# Reshaping a Minibinder Against a Thioredoxin-Dependent Peroxiredoxin

A proline at the start of a helix, directly after a cysteine, is the landmark of this site on a thioredoxin-dependent peroxiredoxin from Actinomycetes. Around it lie several arginines, a lysine and loops bearing methionines.

Target sequence: MLEIGSSAPDITLEDTEGKTVRLSGYQGQGPVLIYFMRSATCPVCNRHVQDLVRSELDGVRVLIAVPADRQEAARWKAKRRVPFTVLVGRPHDEVGLARKVFGSMQQSGSILIDAQGIVRHAHGATMPTAGYDKKGITAAVQALRTGV

The binder has 82 residues and meets the target with the first two of its three helices.

Starting design: SEEEKKLFLEDAGMQFAEIYELFLELLSENKKEEAEELLYDDIPDFIKELDKEIVKIFGEEDQKEMLKKFKKIYLKFMKLLR

Folding the sequences together gives this model.
């Protein structure tokens, strides 16, 4: 996993519409949270995505990373009515989330990058229920709002 | 390979156990609508993907037996909701 306090790597990714997304492009625009799903069909991960939708994290841009091709991810985004930008391919590799023998054994997790491109939260887990560190995310967001 | 088959079964079992824990948590928090979405939307999609992987890893001969096991687990979830 990425180290808290380090600069986030300047990763170039693709969204479900084929648009290029560079993480450095968000610098100066506020914090960015990326939730990395184990898979588009993971029931636990899908509930976590819906919890993120309901959480309405003010001032935080939420991105969802799905280890799927563009067409599969686009269908998933539409079916689940996900309002966030969805990153496709394998962005998990760029942040050190391991892939095992099959796609279904992919680690899930999250990272929070502040407006200066610094990692403020990083979490990864093999078990899907452990891959959504809501308390850690909430604490990191609050720290950004109060501690600058 | 036999190692791939073992890893697939262990991973599938872990995922069902975690789904079960989430289902019970949703019920305990009186979030029945979310529990129903998990049961009727998320789990069926998950089983469909497992079925595709079963054919790839185990072949068509084992598919029926494996799917039957997953469907038994799903029926247990349905009984808990009712």
């Amino acid at each position: 996993m990425l180290e808290i306090g380090s600069s986030a790597p300047d990763i170039t990714l693709e969204d479900t519409e084929g648009k290029t997304v560079r993480l450095s492009g968000y610098q100066g625009q506020g914090p960015v949270l990326i939730y990395f799903m184990r898979s588009a069909t993971c029931p636990v991960c899908n509930r976590h995505v819906q919890d993120l939708v309901r959480s309405e994290l003010d001032g935080v841009r939420v991105l969802i990373a799905v280890p799927a091709d563009r067409q599969e991810a686009a269908r998933w985004k539409a079916k689940r009515r996900v309002p966030f930008t969805v990153l496709v391919g394998r962005p998990h590799d760029e942040v050190g989330l391991a892939r095992k023998v099959f796609g279904s054994m992919q680690q899930s997790g999250s990272i929070l990058i502040d407006a200066q491109g610094i990692v403020r939260h990083a979490h990864g887990a093999t078990m899907p229920t452990a891959g959504y560190d809501k308390k850690g995310i909430t604490a990191a967001v609050q720290a950004l709002r109060t501690g600058v | 390979s036999e190692e791939e088959k073992k890893l697939f079964l262990e991973d599938a079992g872990m995922q069902f156990a975690e789904i079960y824990e989430l289902f019970l948590e949703l019920l305990s928090e009186n979030k029945k609508e979310e529990a129903e979405e998990l049961l009727y939307d998320d789990i069926p999609d998950f089983i469909k993907e497992l079925d595709k992987e079963i054919v790839k890893i185990f072949g068509e001969e084992d598919q029926k037996e494996m799917l039957k096991k997953f469907k038994k687990i799903y029926l247990k979830f349905m009984k808990l909701l009712r």

All structures and binding effects described here are computed, and none has been measured. Each mutant is made from, and compared with, the best design so far, called the current lead. Its substitutions are carried forward only if it brings a predicted gain.

## 1. F8Y

F8Y leaves predicted affinity about the same. The phenylalanine, on binder helix 1, only grazes target F102, and tyrosine makes similarly light contact with target S104 and M105. Elsewhere, binder Q15 leaves target R38, and binder E18 loses its hydrogen bond to the backbone of target T129. The starting design remains the current lead.

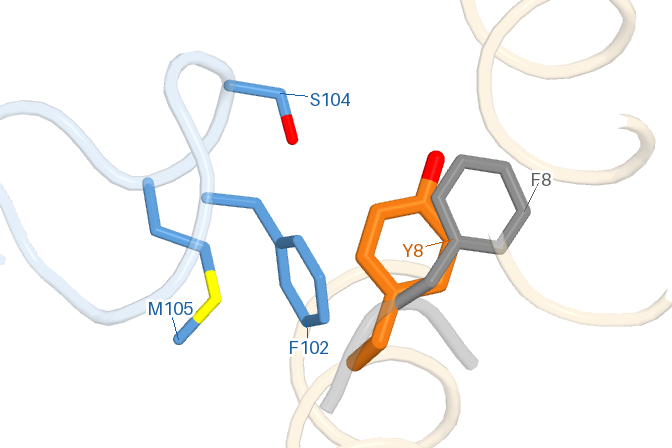
F8Y beside target F102, S104 and M105, with the old side chain in gray, the new one in orange and target residues in blue. Dashes in these pictures mark polar contacts in a single prediction; the discussion ignores those that don't recur across predictions.

## 2. Q15L

Q15L brings a predicted loss. In the current lead, this helix 1 glutamine lies against target R38, but the leucine mutant cannot be placed reliably on the target. An amide can accept a hydrogen bond from arginine and a hydrocarbon cannot, so leucine may be the poorer neighbor for that charged group.

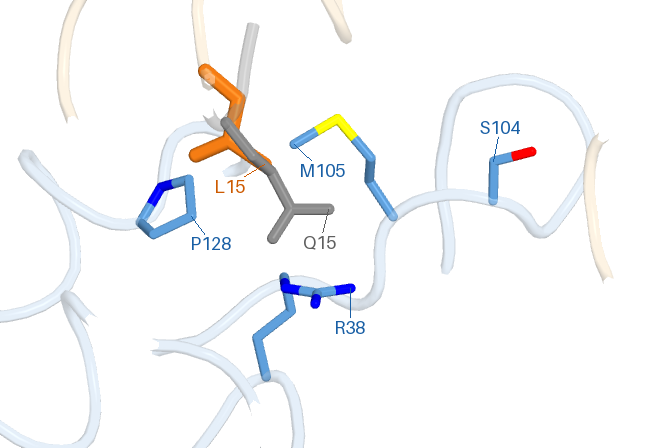
Q15L with target R38, S104, M105 and P128.

## 3. M14L+F46H

With M14L+F46H, predicted affinity is lower. Binder M14, on helix 1, rests against target M127, while binder F46, on helix 2, meets target P43. The mutant's binding geometry is uncertain. Branched leucine may fit less well than flexible methionine, or polar histidine may cover the proline less well than phenylalanine, but the effects cannot be separated.

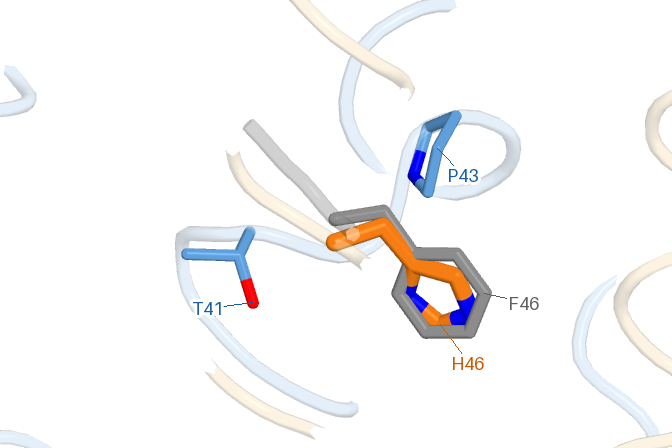
F46H near target T41 and P43.

## 4. D42H

D42H makes no appreciable difference to predicted affinity. The helix 2 aspartate touches target P43 and forms salt bridges with target R47 and R80. Histidine gives up those bridges but packs against target P43, N46 and R80, while binder D41 pairs with target K79 and R80. The new contacts plausibly offset the lost ones. The current lead keeps D42.

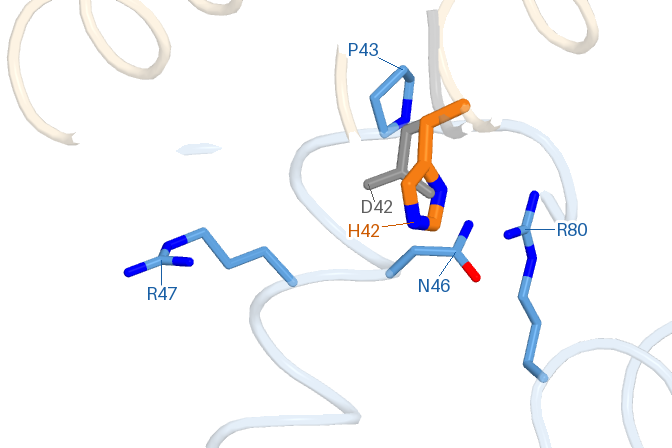
D42H among target P43, N46, R47 and R80.

## 5. L38F+D42E

The mutant L38F+D42E shows a predicted loss. Both original helix 2 residues engage target R47, leucine by packing and aspartate by charge. The mutant has no dependable model of its contacts. Since the negative charge is preserved and both side chains grow, crowding is a reasonable inference, though either substitution could be responsible.

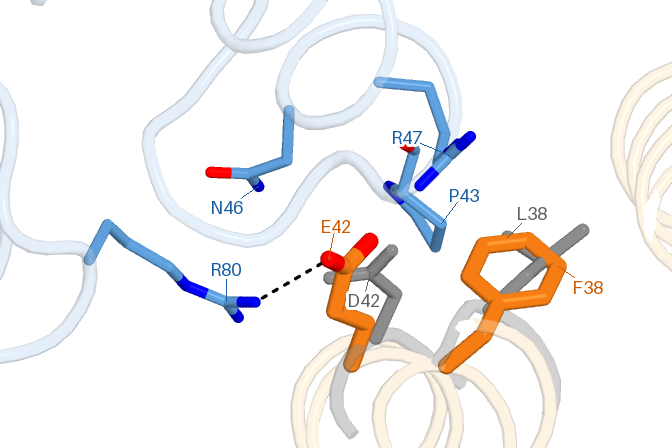
L38F+D42E with target P43, N46, R47 and R80.

## 6. D42N

Predicted affinity is lower for D42N. Asparagine has nearly the shape of aspartate but lacks the charge that pairs with target R47 and R80, and the mutant's placement is uncertain. Histidine also gives up those salt bridges, without a predicted loss, so the charge may be dispensable only when other contacts compensate.

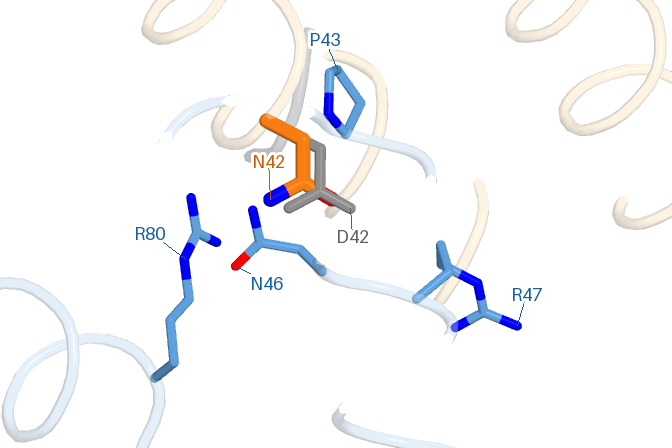
D42N beside target P43, N46, R47 and R80.

## 7. L7A+I47L

L7A+I47L is about level with the current lead in predicted affinity. Binder L7, on helix 1, lies against target F102 and M105, whereas binder I47, on helix 2, has no consistent target partner. Alanine removes much of the leucine's nonpolar surface, yet the mutant's pose is unreliable, making this weak evidence of tolerance. Neither substitution is kept.

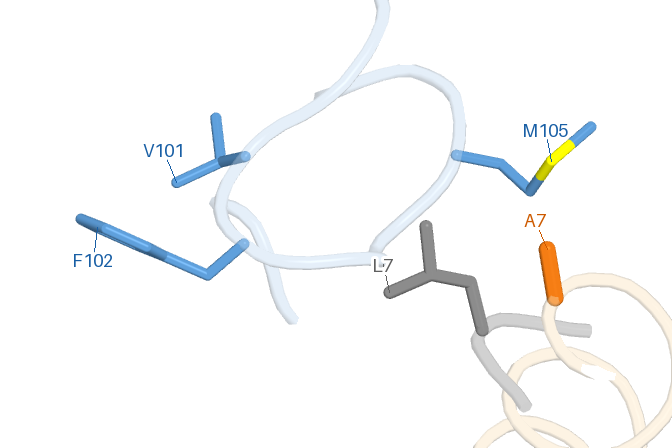
L7A near target V101, F102 and M105.

## 8. I19T

I19T gives a predicted gain and becomes the current lead. On helix 1, threonine preserves the isoleucine's contact with target P43. Binder D11 now packs against target S104, binder M14 reaches target P128, and binder Q15 forms a hydrogen bond with target R38. The smaller side chain may let the helix settle closer to the target.

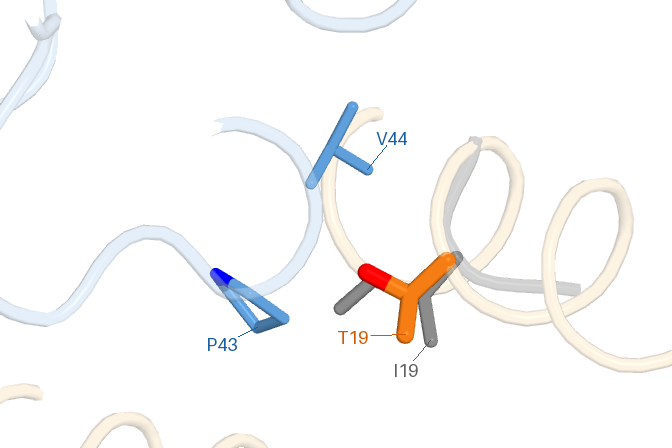
I19T next to target P43 and V44.

## 9. E21K+E34D

Predicted affinity is higher with E21K+E34D, and both substitutions are carried forward. On helix 1, E21 has no lasting target contact, while K21 brushes target T129. On helix 2, the shorter D34 retains the salt bridge to target R54 but no longer packs against it. The recently gained contacts of binder D11 and Q15 disappear. These changes do not explain the gain, and neither substitution can take sole credit.

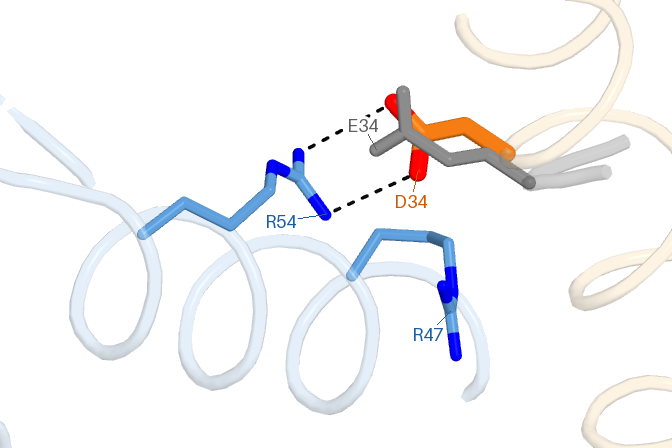
E34D with target R47 and R54.

## 10. E18D+L38P

E18D+L38P causes a large predicted loss. Binder E18, on helix 1, lies along target M127, P128 and T129, hydrogen bonding to the backbone and side chain of T129. Binder L38 covers target P43 and R47. No trustworthy pose emerges for the mutant. Aspartate may be too short for the hydrogen bonds, and proline, lacking a backbone NH, may disrupt helix 2. Either or both could contribute.

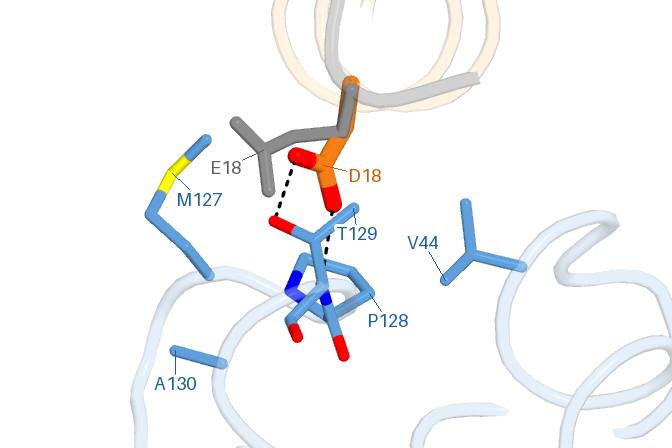
E18D near target V44, M127, P128, T129 and A130.

## 11. D34E+M78V

D34E+M78V leaves predicted affinity essentially unchanged, so the current lead stands. Restoring glutamate recovers packing against target R54 and keeps the salt bridge. Binder position 78, on helix 3, makes no steady target contact with either side chain. Both acids appear acceptable at position 34, which hints that E21K matters in mutant 9, although M78V clouds the comparison.

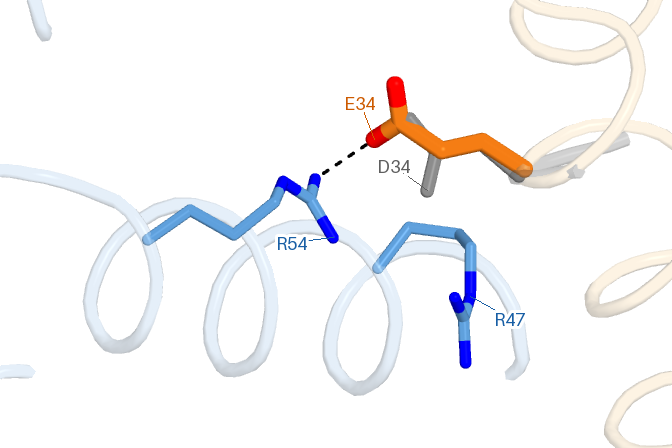
D34E beside target R47 and R54.

## 12. F46I

With F46I, predicted affinity is far lower. The phenylalanine rests against target P43, and the isoleucine mutant has no convincing placement. Aromatic faces pack favorably against proline rings, an interaction that a branched aliphatic group cannot reproduce. This single substitution suggests that hydrophobicity alone is insufficient here, although isoleucine could also disturb the binder's own packing.

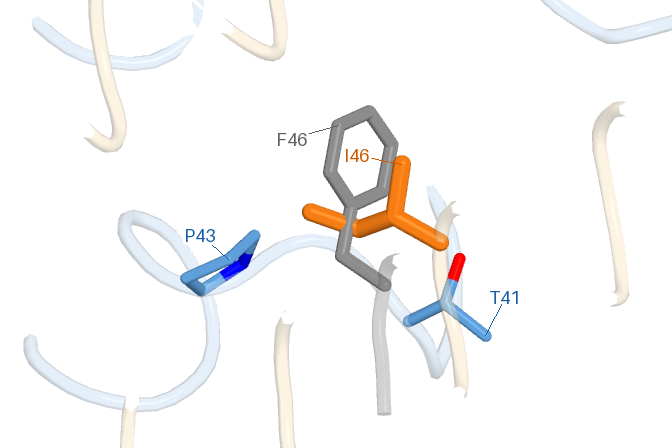
F46I with target T41 and P43.

## 13. L7A+T19S

L7A+T19S produces neither a predicted gain nor a loss, and is not retained. Binder position 7 trades packing against target F102 for a glancing contact with target G103. Serine only skims target P43 and V44, where threonine packs against the proline. Binder E4 and I43 pick up contacts with target F102 and P43 respectively, perhaps making up for the shortened side chains.

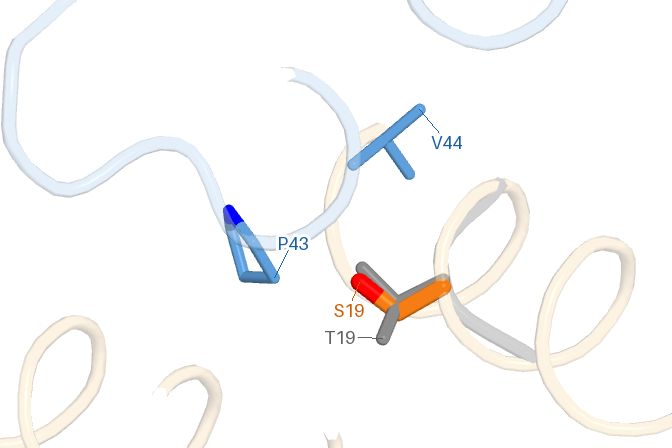
T19S near target P43 and V44.

## 14. E49R

E49R yields a predicted gain and joins the current lead. The helix 2 glutamate already touches target T41, and arginine keeps that contact while adding a hydrogen bond. Its long side chain and hydrogen-bond donors probably suit this loop residue. Changes elsewhere may also help, as binder D34 gains a salt bridge to target R47 and binder E4 meets target F102.

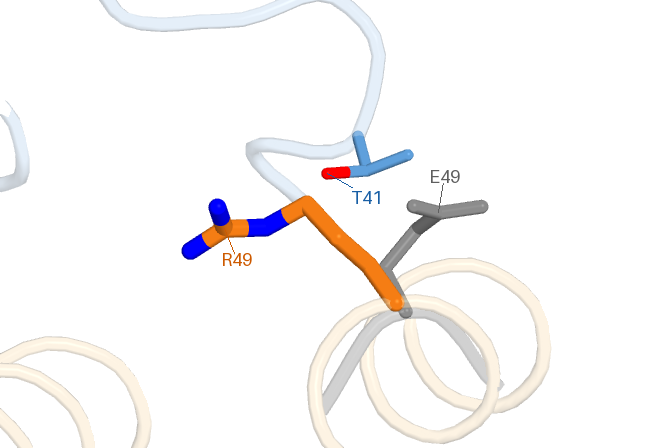
E49R beside target T41.

## 15. K21R+D45E

For K21R+D45E, predicted affinity is lower. Binder position 21 just grazes target T129 with either basic residue. On helix 2, D45 forms salt bridges with target K79 and R80, whereas E45 packs and pairs with K79 alone. Losing the R80 bridge is the likeliest explanation, suggesting that length matters as well as charge, but K21R cannot be excluded.

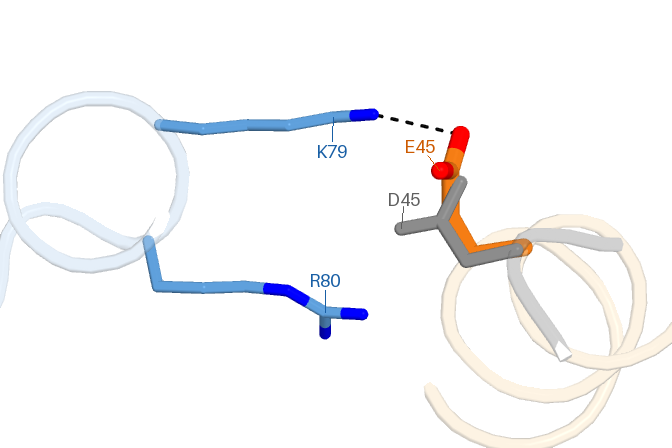
D45E with target K79 and R80.

## 16. E37Q

Predicted affinity holds roughly steady with E37Q. This helix 2 position exchanges its salt bridge to target R47 for a hydrogen bond, and binder L7 regains contact with target F102. A neutral polar partner may suffice because binder D34 and D42 also offer negative charge to that arginine. The current lead keeps E37.

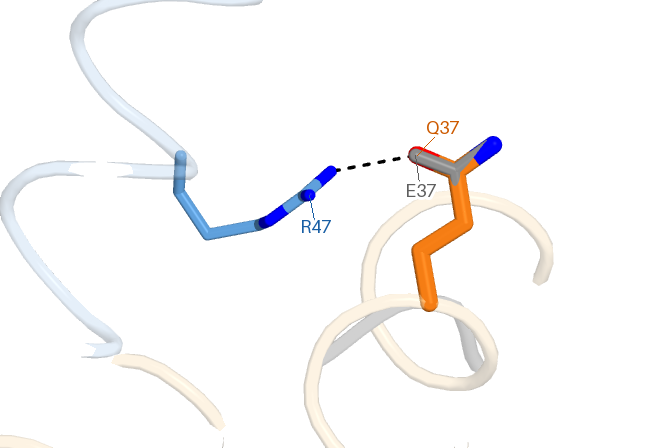
E37Q next to target R47.

## 17. E18P

E18P results in a predicted loss. Proline retains contact with target P128 but loses the glutamate's packing against target M127 and T129, along with its hydrogen bonds to T129. Binder M14 also parts from target P128. As with the aspartate in mutant 10, inadequate reach is a plausible cause, and proline may additionally distort helix 1.

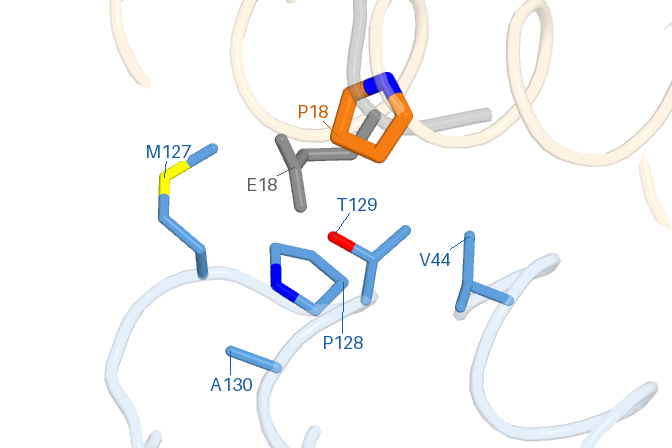
E18P among target V44, M127, P128, T129 and A130.

## 18. D41E+L81Y

D41E+L81Y has higher predicted affinity and becomes the current lead. Binder position 41, on helix 2, only brushes target R80 before and after, while position 81, on helix 3, has no regular target contact in either form. Elsewhere, binder L7, M14 and E37 gain packing against target G103, M105 and R47 respectively, and binder E4 leaves target F102. The effect may be indirect, since neither substitution's own contacts account for it.

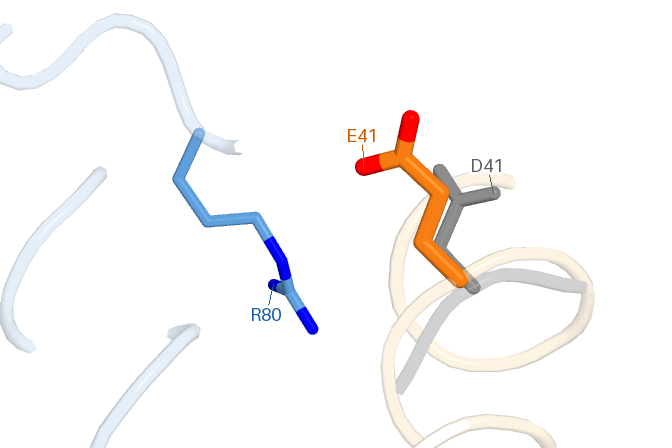
D41E near target R80.

## 19. D11S

D11S has little effect on predicted affinity and is not carried forward. The helix 1 aspartate forms a salt bridge with target R38 and lies against target M105. Serine instead packs against target S104 and hydrogen bonds to it. This part of the site seems to accept alternative small polar partners.

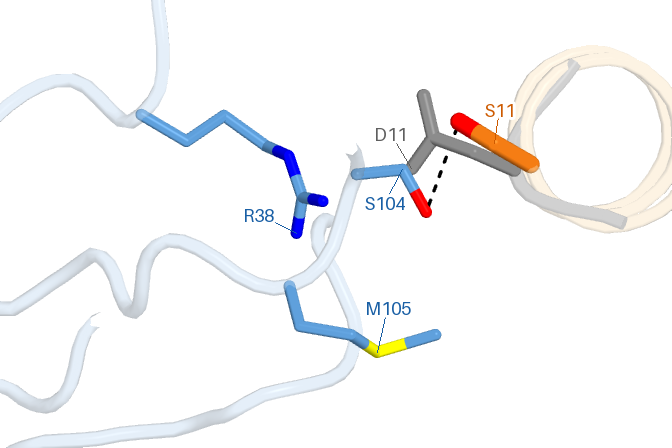
D11S with target R38, S104 and M105.

## What the target wants from a binder

The best design is mutant 18, which carries I19T+E21K+E34D+D41E+E49R+L81Y. Its predicted affinity is far higher than that of the starting design, and its interface is modelled with confidence.

Final design: SEEEKKLFLEDAGMQFAETYKLFLELLSENKKEDAEELLYEDIPDFIKRLDKEIVKIFGEEDQKEMLKKFKKIYLKFMKLYR

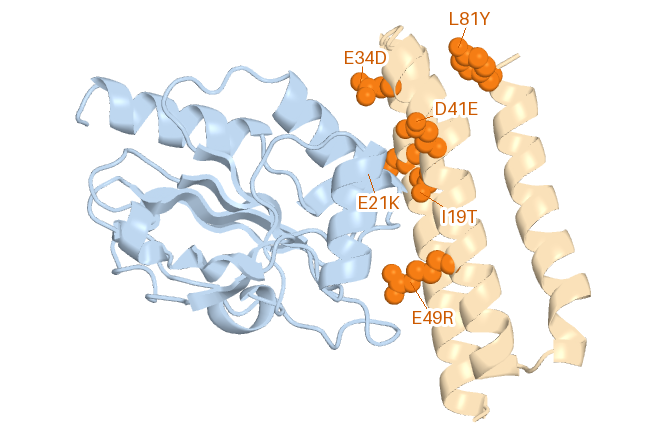
The final complex, with the target in pale blue, the binder in pale orange and side chains that differ from the start as orange spheres.

The predictions favor close packing around target P43, supplied by binder T19, L38, D42 and F46. Phenylalanine is strongly preferred to isoleucine at position 46, while position 19 does better with a small side chain such as threonine. Nearby, arginine is favored over glutamate at binder position 49, facing target T41.

Along binder helix 1, they favor glutamate at position 18, long enough to hydrogen bond with target T129, and glutamine over leucine at position 15. Binder M14 provides nonpolar contact with target M105, M127 and P128, as binder L22 does with target V44 and R47.

The target's basic patch of R47, R54, K79 and R80 is matched by acids at binder positions 34, 37, 42 and 45, with aspartate the best supported choice at 42 and 45. There is latitude for either acid at 34, glutamine at 37, histidine at 42 and, on helix 1, serine at 11.

The predictions argue against proline in the contacting helices, removing the aromatic ring at binder position 46, and neutralizing position 42 without replacement contacts. Less certainly, because the evidence comes from paired substitutions, they discourage shortening binder E18 or enlarging binder L38, D42 and D45.